The surface covered by this nanobody was a helix and a neighbouring strand, with the loop joining them, on N-(5'-phosphoribosyl)anthranilate isomerase from Roseobacteraceae. The sequence shown may be only one domain of the enzyme. Every structure and binding effect here was computed, so each is a model's plausible estimate and none is a measurement.

Target sequence: MEHKTDFHEARSRGHAWQARFFAAMASRRCKVLRCAKQDAERELGYEALHAAVKARRFHLVECGDQYVIICDSNQVRVHH

Starting nanobody: QVQLQESGGGSVQAGGSLKLSCAASGRTISDYAMGWFRQAPGQDREFVATISSTGGTYYADSVKGRFTISRDNAKNTGYLQMNSLKPEDTAVYYCAASDLRYVDLNGPPDYWGQGTQVTVSS

The predicted pose of the binder on its target:
Amino acid sequence: MEHKTDFHEARSRGHAWQARFFAAMASRRCKVLRCAKQDAERELGYEALHAAVKARRFHLVECGDQYVIICDSNQVRVHH
Amino acid sequence: QVQLQESGGGSVQAGGSLKLSCAASGRTISDYAMGWFRQAPGQDREFVATISSTGGTYYADSVKGRFTISRDNAKNTGYLQMNSLKPEDTAVYYCAASDLRYVDLNGPPDYWGQGTQVTVSS
Repeated sequence: MEHKTDFHEARSRGHAWQARFFAAMASRRCKVLRCAKQDAERELGYEALHAAVKARRFHLVECGDQYVIICDSNQVRVHH
Repeated sequence: QVQLQESGGGSVQAGGSLKLSCAASGRTISDYAMGWFRQAPGQDREFVATISSTGGTYYADSVKGRFTISRDNAKNTGYLQMNSLKPEDTAVYYCAASDLRYVDLNGPPDYWGQGTQVTVSS
């Protein structure tokens, strides 16, 4: 299916990235979001990202080249 | 396991209107964001609009004030009302859906439709 190759070749950024991010932040059903730090910094900026996460009282976690947002305001406990 | 099928495309004179539909099957879309993208020949696929599961909307600047995205979760269907159409709006329009519970922004939206052609003549 040519549509499958279009999915892999579609490189839409900017508005599409931000739209997906803010849709998740506005959702009452969000549980976890993951994104590359480089993409977040390029498409939105760290300060705007952090502000959006903080406004929902979610947790912003950095792991390797990824940001992970835990869409829950309860205390995070890390078990190594 | 979500299939998306667009309909409502066609040819229209500049200044006219069209309403696109995106029917989802396989799963209810209540936990998904729905969106519309478009691709003109020789161009990258361009974001048009998205609507969250709770109704929040976002639009590309090029379509703000002219296009309206909406959804009807009972009918498992999303819509794009396109008014004041311009020749520059000519493209294949794709519906897309992304799971809002578990969001992975490293890749494209989770599901795509097959596309529907919109042609706007001057």

Numbering runs sequentially along each chain, without an antibody scheme. Initially, the binder's CDR2 and framework lay against the target helix, CDR1 reached the loop, and CDR3 followed the strand. Each round mutated the binder and was compared with the baseline, the best design so far.

## Round 1: position 52

Changing S to F at position 52, in CDR2, was predicted to be tolerated, with little change in rank. Like serine, the ring rested on target A23. The pose shifted, but the extra bulk found no new partner, and the baseline stood.

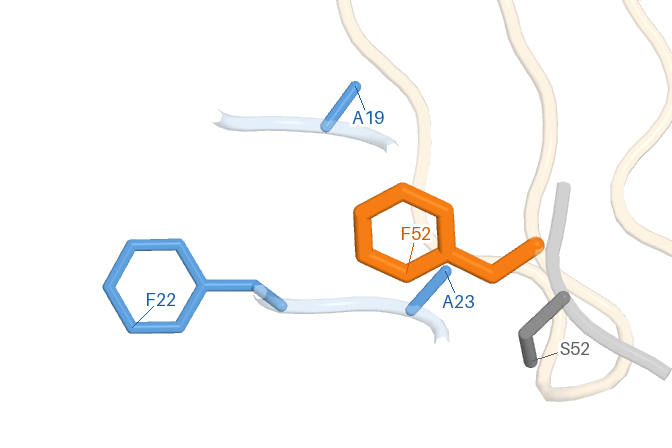
S to F at position 52 near target A19, F22 and A23, with the old side chain gray, the new one orange and target residues blue. The close-ups each come from a single predicted structure, whose polar contacts are dashed; the text counts only contacts that most of the models share.

## Round 2: position 100

L to S at position 100, in CDR3, was predicted to improve binding and entered the baseline. Leucine had leaned on target A23, A24 and S27. Serine gave up that packing, and in a shifted pose its backbone hydrogen-bonded to that of target C30. The smaller side chain may have let the main chains approach.

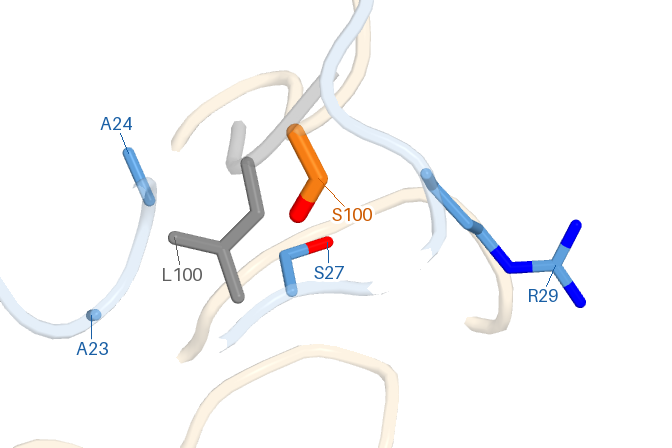
L to S at position 100 beside target A23, A24, S27 and R29.

## Round 3: positions 30, 31, 53 and 100

Together, S to G at position 30, D to S at 31, S to T at 53 and S to V at 100 ranked lower and were dropped. The binder lost its salt bridge from position 31 to target R29 and its backbone bond to target C30, while positions 30 and 53 lost faint contacts. Binder R101 also came near the like-charged target R29. Any of these could have contributed.

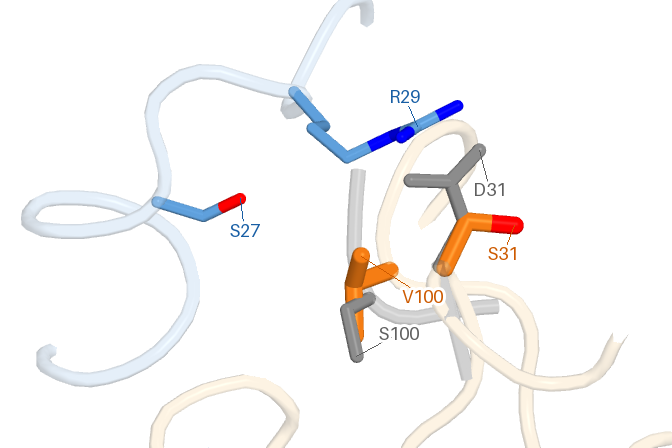
S to V at 100 and D to S at 31 near target S27 and R29, with the old binder overlaid on the new pose.

## Round 4: positions 31, 59, 100 and 105

Combining D to Q at position 31, Y to P at 59, S to A at 100 and L to R at 105 was predicted to be severely damaging. No reliable pose emerged, and the baseline remained. The set removed the charge that paired with target R29 and put a charge where leucine had nestled among target W17, R20, F21, L33 and C35. Blame could not be assigned to one mutation.

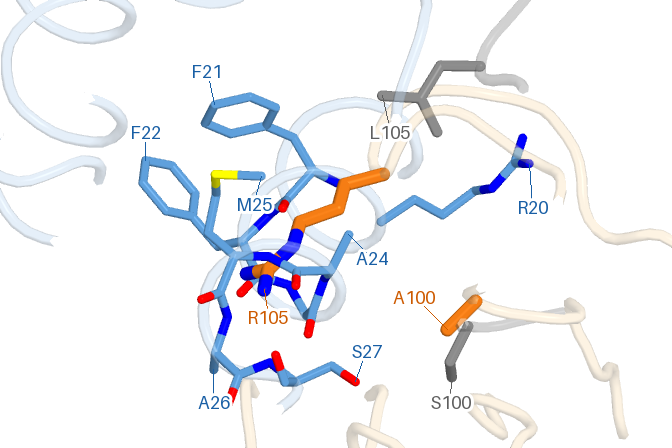
L to R at 105 and S to A at 100, overlaid on the earlier pose beside target R20 through S27.

## Round 5: position 105

On its own, L to G at position 105 ranked far worse and was discarded. The model could no longer place the binder with confidence. This CDR3 leucine had filled a largely hydrophobic pocket between the target's helix and strand, and glycine presumably left it empty while loosening the loop.

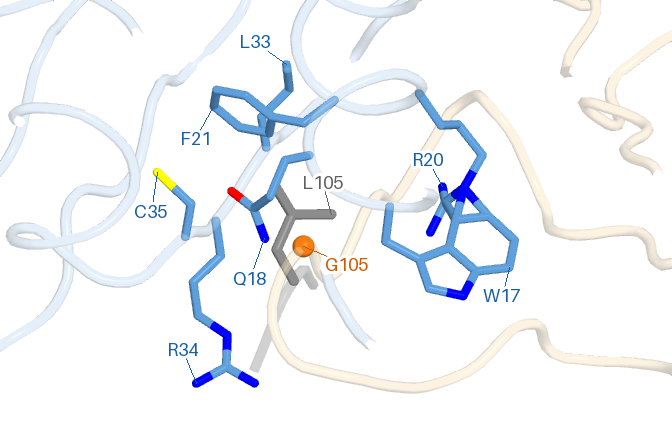
L to G at position 105 among target W17, R20, F21, L33 and C35.

## Round 6: positions 52, 100, 105 and 109

A variant with S to N at position 52, S to N at 100, L to M at 105 and P to E at 109 was predicted to diminish binding and was not kept. Methionine retained leucine's pocket contacts, consistent with a need for hydrophobic bulk. However, the pose moved, the asparagines lost hold of target A23 and the C30 backbone, and glutamate only grazed target H8.

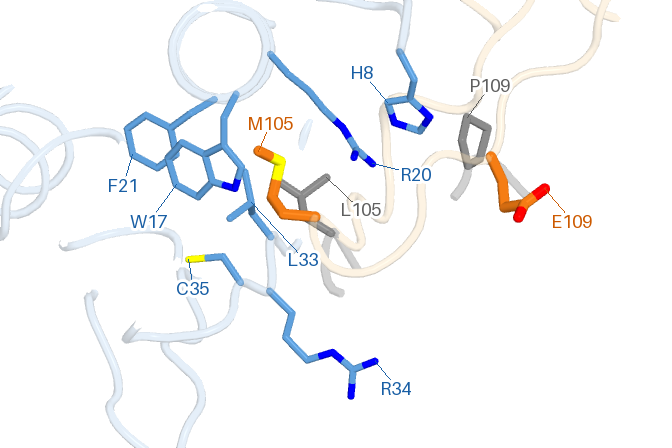
L to M at 105 and P to E at 109 near target H8, W17, F21 and L33.

## Round 7: positions 50, 52, 102 and 104

The mutations T to A at position 50, S to R at 52, Y to R at 102 and D to M at 104 ranked far lower, gave no dependable pose and were set aside. The original residues had contacted target A19, A23, K31 and R34, respectively. Removing the salt bridge to target R34 while adding two positive charges plausibly suited this basic surface poorly.

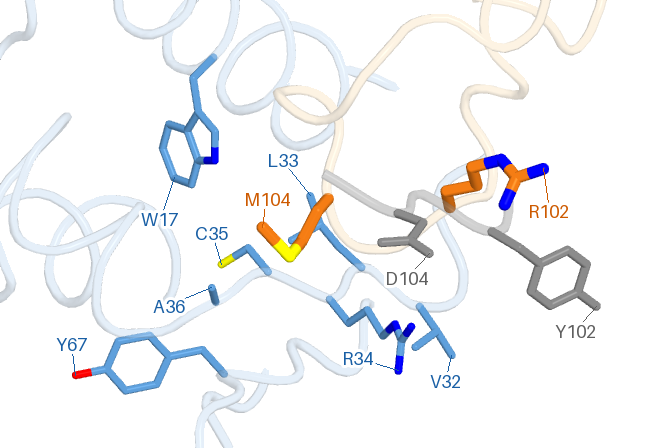
D to M at 104 and Y to R at 102, overlaid on the earlier pose near target V32, L33 and R34.

## Round 8: position 52

S to F at position 52, now in a binder carrying S100, was predicted to boost binding greatly and joined the baseline. Where serine touched only target A23, the ring spread across target A19, R20 and A23. Small alanines leave room for a broad ring on a helix face. Only position 100 differed from round 1, so its serine apparently allowed a pose in which phenylalanine paid off.

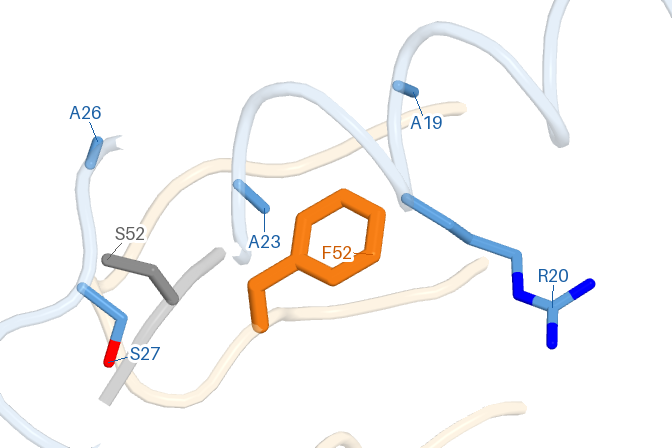
S to F at position 52 beside target A19, R20, A23, A26 and S27.

## Round 9: position 98

With S to D at position 98, in CDR3, the design ranked about the same, leaving the baseline unchanged. Serine had no steady partner, whereas aspartate formed a salt bridge with target R20. As the pose shifted, the framework gained helix contacts but binder F52 left target A19 and R20. Gains and losses may have cancelled.

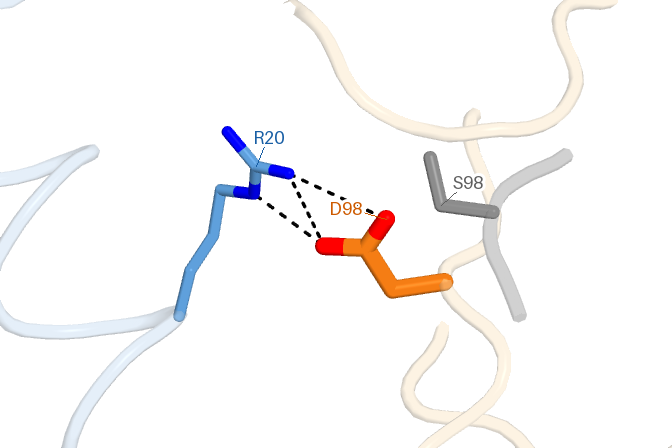
S to D at position 98 beside target R20.

## Round 10: position 105

Tested alone, L to R at position 105 was predicted to impair binding severely and was rejected. No trustworthy pose remained. Arginine has bulk, but burying its charge among target W17, F21 and L33, next to target R20, would probably be costly.

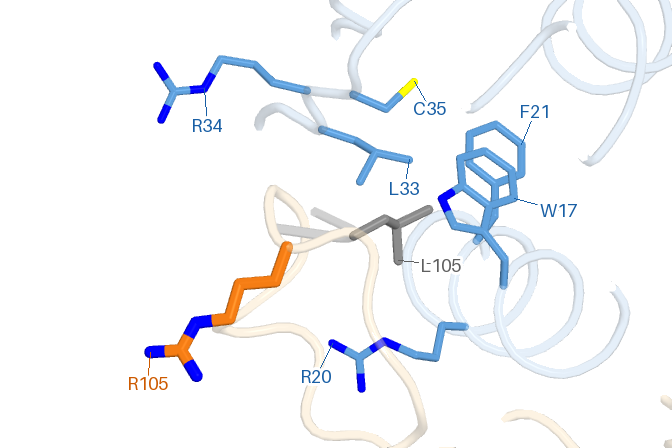
L to R at position 105 among target W17, R20, F21, L33, R34 and C35.

## Round 11: positions 31, 101, 105 and 107

D to Y at position 31, R to V at 101, L to Q at 105 and G to Y at 107 jointly ranked much worse and were abandoned. Without a credible pose, the new contacts were unknown. The set removed the salt bridge to target R29, altered a residue paired with the target strand, made the pocket residue polar and enlarged a glycine.

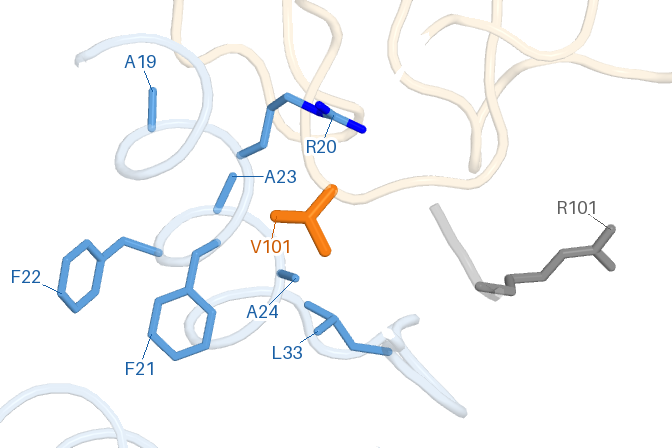
R to V at position 101, overlaid on the earlier pose with target A19 through A24 and L33.

## Round 12: position 107

By itself, G to Y at position 107, in CDR3, was predicted to be highly damaging and was not adopted. Glycine had only brushed target F7, H8 and R20. The tyrosine's backbone hydrogen-bonded to target R20, but the binder shifted, its F52 losing target A19 and R20 and its Y58 losing target A16. Despite new framework contacts, the loop may have needed glycine's small size or flexibility.

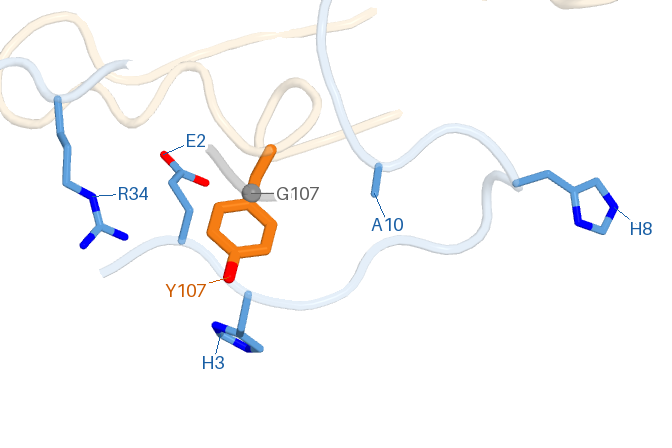
G to Y at position 107 near target E2, H3, H8, A10 and R34.

## Round 13: position 103

Changing V to Y at position 103, in CDR3, ranked far lower, so valine stayed. It had packed against target L33 while its backbone paired with target V32 and R34. The variant had no convincing pose. Valine favors strand geometry, and tyrosine was probably too large for this spot.

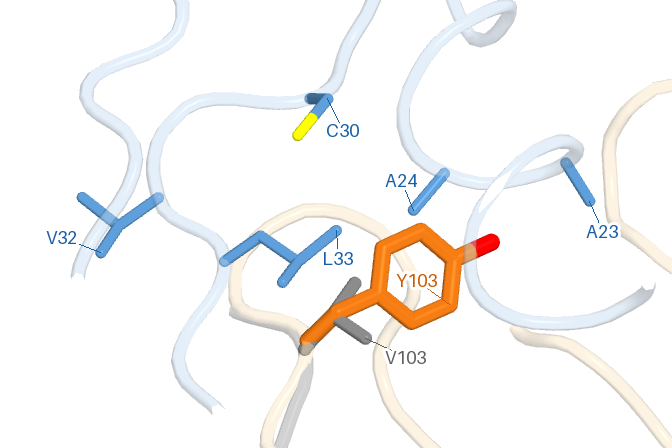
V to Y at position 103 beside target A23, A24, C30, V32 and L33.

## Round 14: positions 29, 33, 98 and 101

The combination of I to F at position 29, A to S at 33, S to D at 98 and R to E at 101 was predicted to be advantageous and became the baseline. Arginine had lain against the positively charged target R29 and K31. Glutamate formed salt bridges with both and kept the backbone bonds to target K31 and V32.

Binder D98 paired with target R20, and binder F52 shifted toward target F22. In CDR1, S33 just reached target A23, while F29 had no steady contact. Charge matching was a plausible explanation, although no mutation could be credited alone.

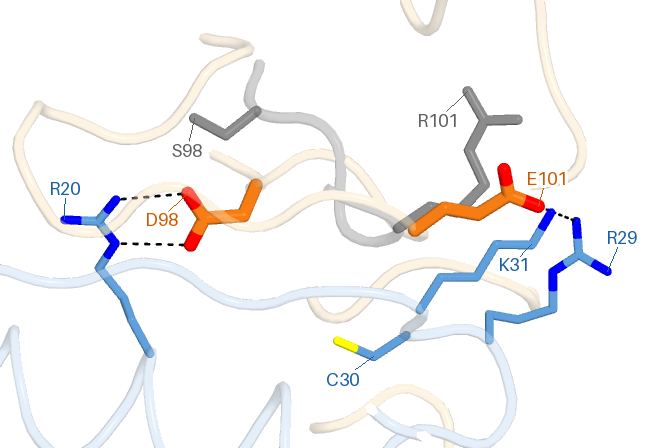
R to E at 101 and S to D at 98 beside target R20, R29, C30 and K31.

## Round 15: position 109

P to I at position 109, in CDR3, ranked worse and was not retained. Both residues packed against target R20, and the variant even gained contacts elsewhere, so contacts did not explain the result. Proline's rigidity may have supported the loop.

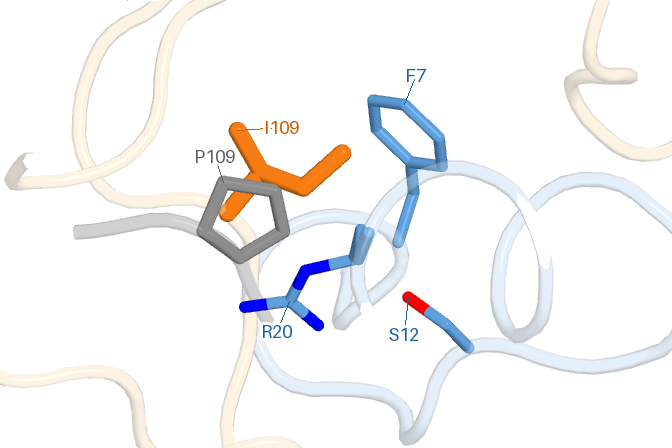
P to I at position 109 near target F7, S12 and R20.

## Round 16: positions 28, 52, 54 and 101

Introducing T to I at position 28, F to L at 52, T to S at 54 and E to R at 101 was predicted to diminish binding sharply, and the baseline held. Leucine kept target A23 but lost target F22 and A26. Arginine forfeited the salt bridges to target R29 and K31, and the backbone bond to target C30 also disappeared. Positions 28 and 54 made no steady contact. The individual costs could not be separated.

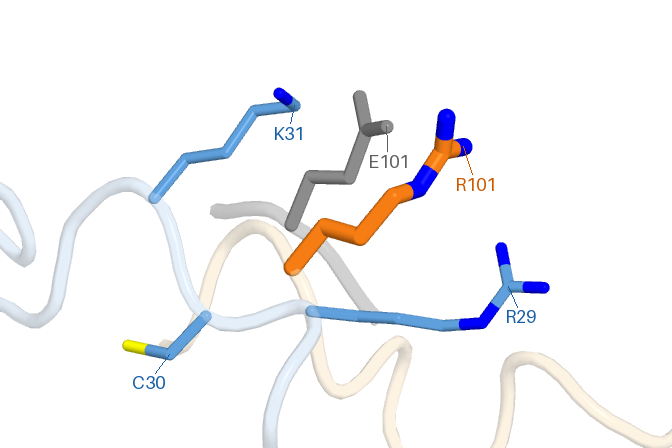
E to R at position 101 beside target R29, C30 and K31.

## Round 17: position 54

T to P at position 54, in CDR2, ranked much lower and was discarded. Threonine had only skimmed target A26 and R28, and proline made no lasting contact. So small a loss hardly explained the drop, but proline may have distorted the loop carrying binder F52.

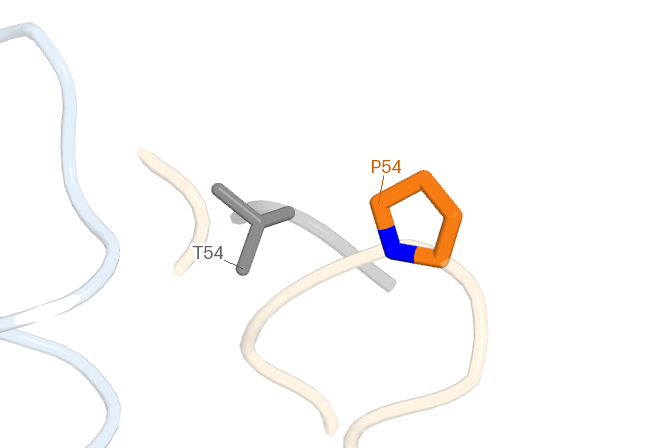
T to P at position 54, with the old binder overlaid on the new pose and no target residue close enough to draw.

## The resulting design

The best design came from round 14 and ranked far higher than the start, with a confidently predicted interface. Its mutations gave the binder F29, S33, F52, D98, S100 and E101.

Final nanobody: QVQLQESGGGSVQAGGSLKLSCAASGRTFSDYSMGWFRQAPGQDREFVATIFSTGGTYYADSVKGRFTISRDNAKNTGYLQMNSLKPEDTAVYYCAADDSEYVDLNGPPDYWGQGTQVTVSS

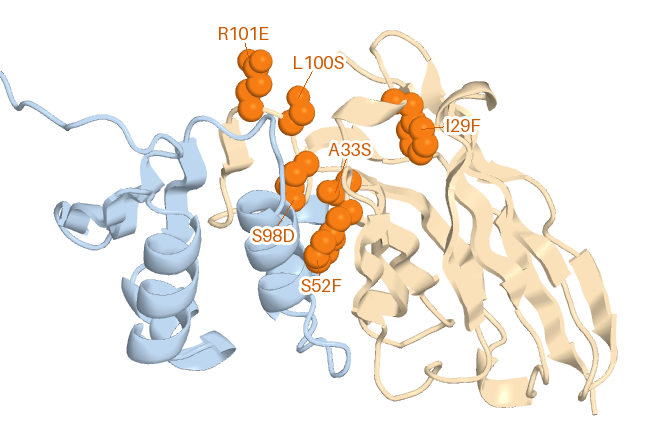
The final complex, with the target pale blue, the binder pale orange and side chains differing from the start as orange spheres.

## What this target wants

The predictions favored a CDR3 that paired its backbone with target C30, K31, V32 and R34. Along it, they preferred serine over leucine at binder position 100, compact valine at 103, and hydrophobic leucine at 105 in the pocket by target W17, F21 and L33. On the target helix, they favored phenylalanine at binder position 52 once S100 was present, with binder F37, F47, T50 and Y58 covering the adjoining surface.

Acidic side chains matched the target's basic residues in the best model: binder D31 met target R29, E101 met target R29 and K31, D104 met target R34, and D98 met target R20. Of these, only D98 was tested alone, and it made little difference.

The predictions argued against emptying or charging the pocket at binder position 105, placing tyrosine at 103 or 107, introducing proline at 54, and exchanging proline for isoleucine at 109.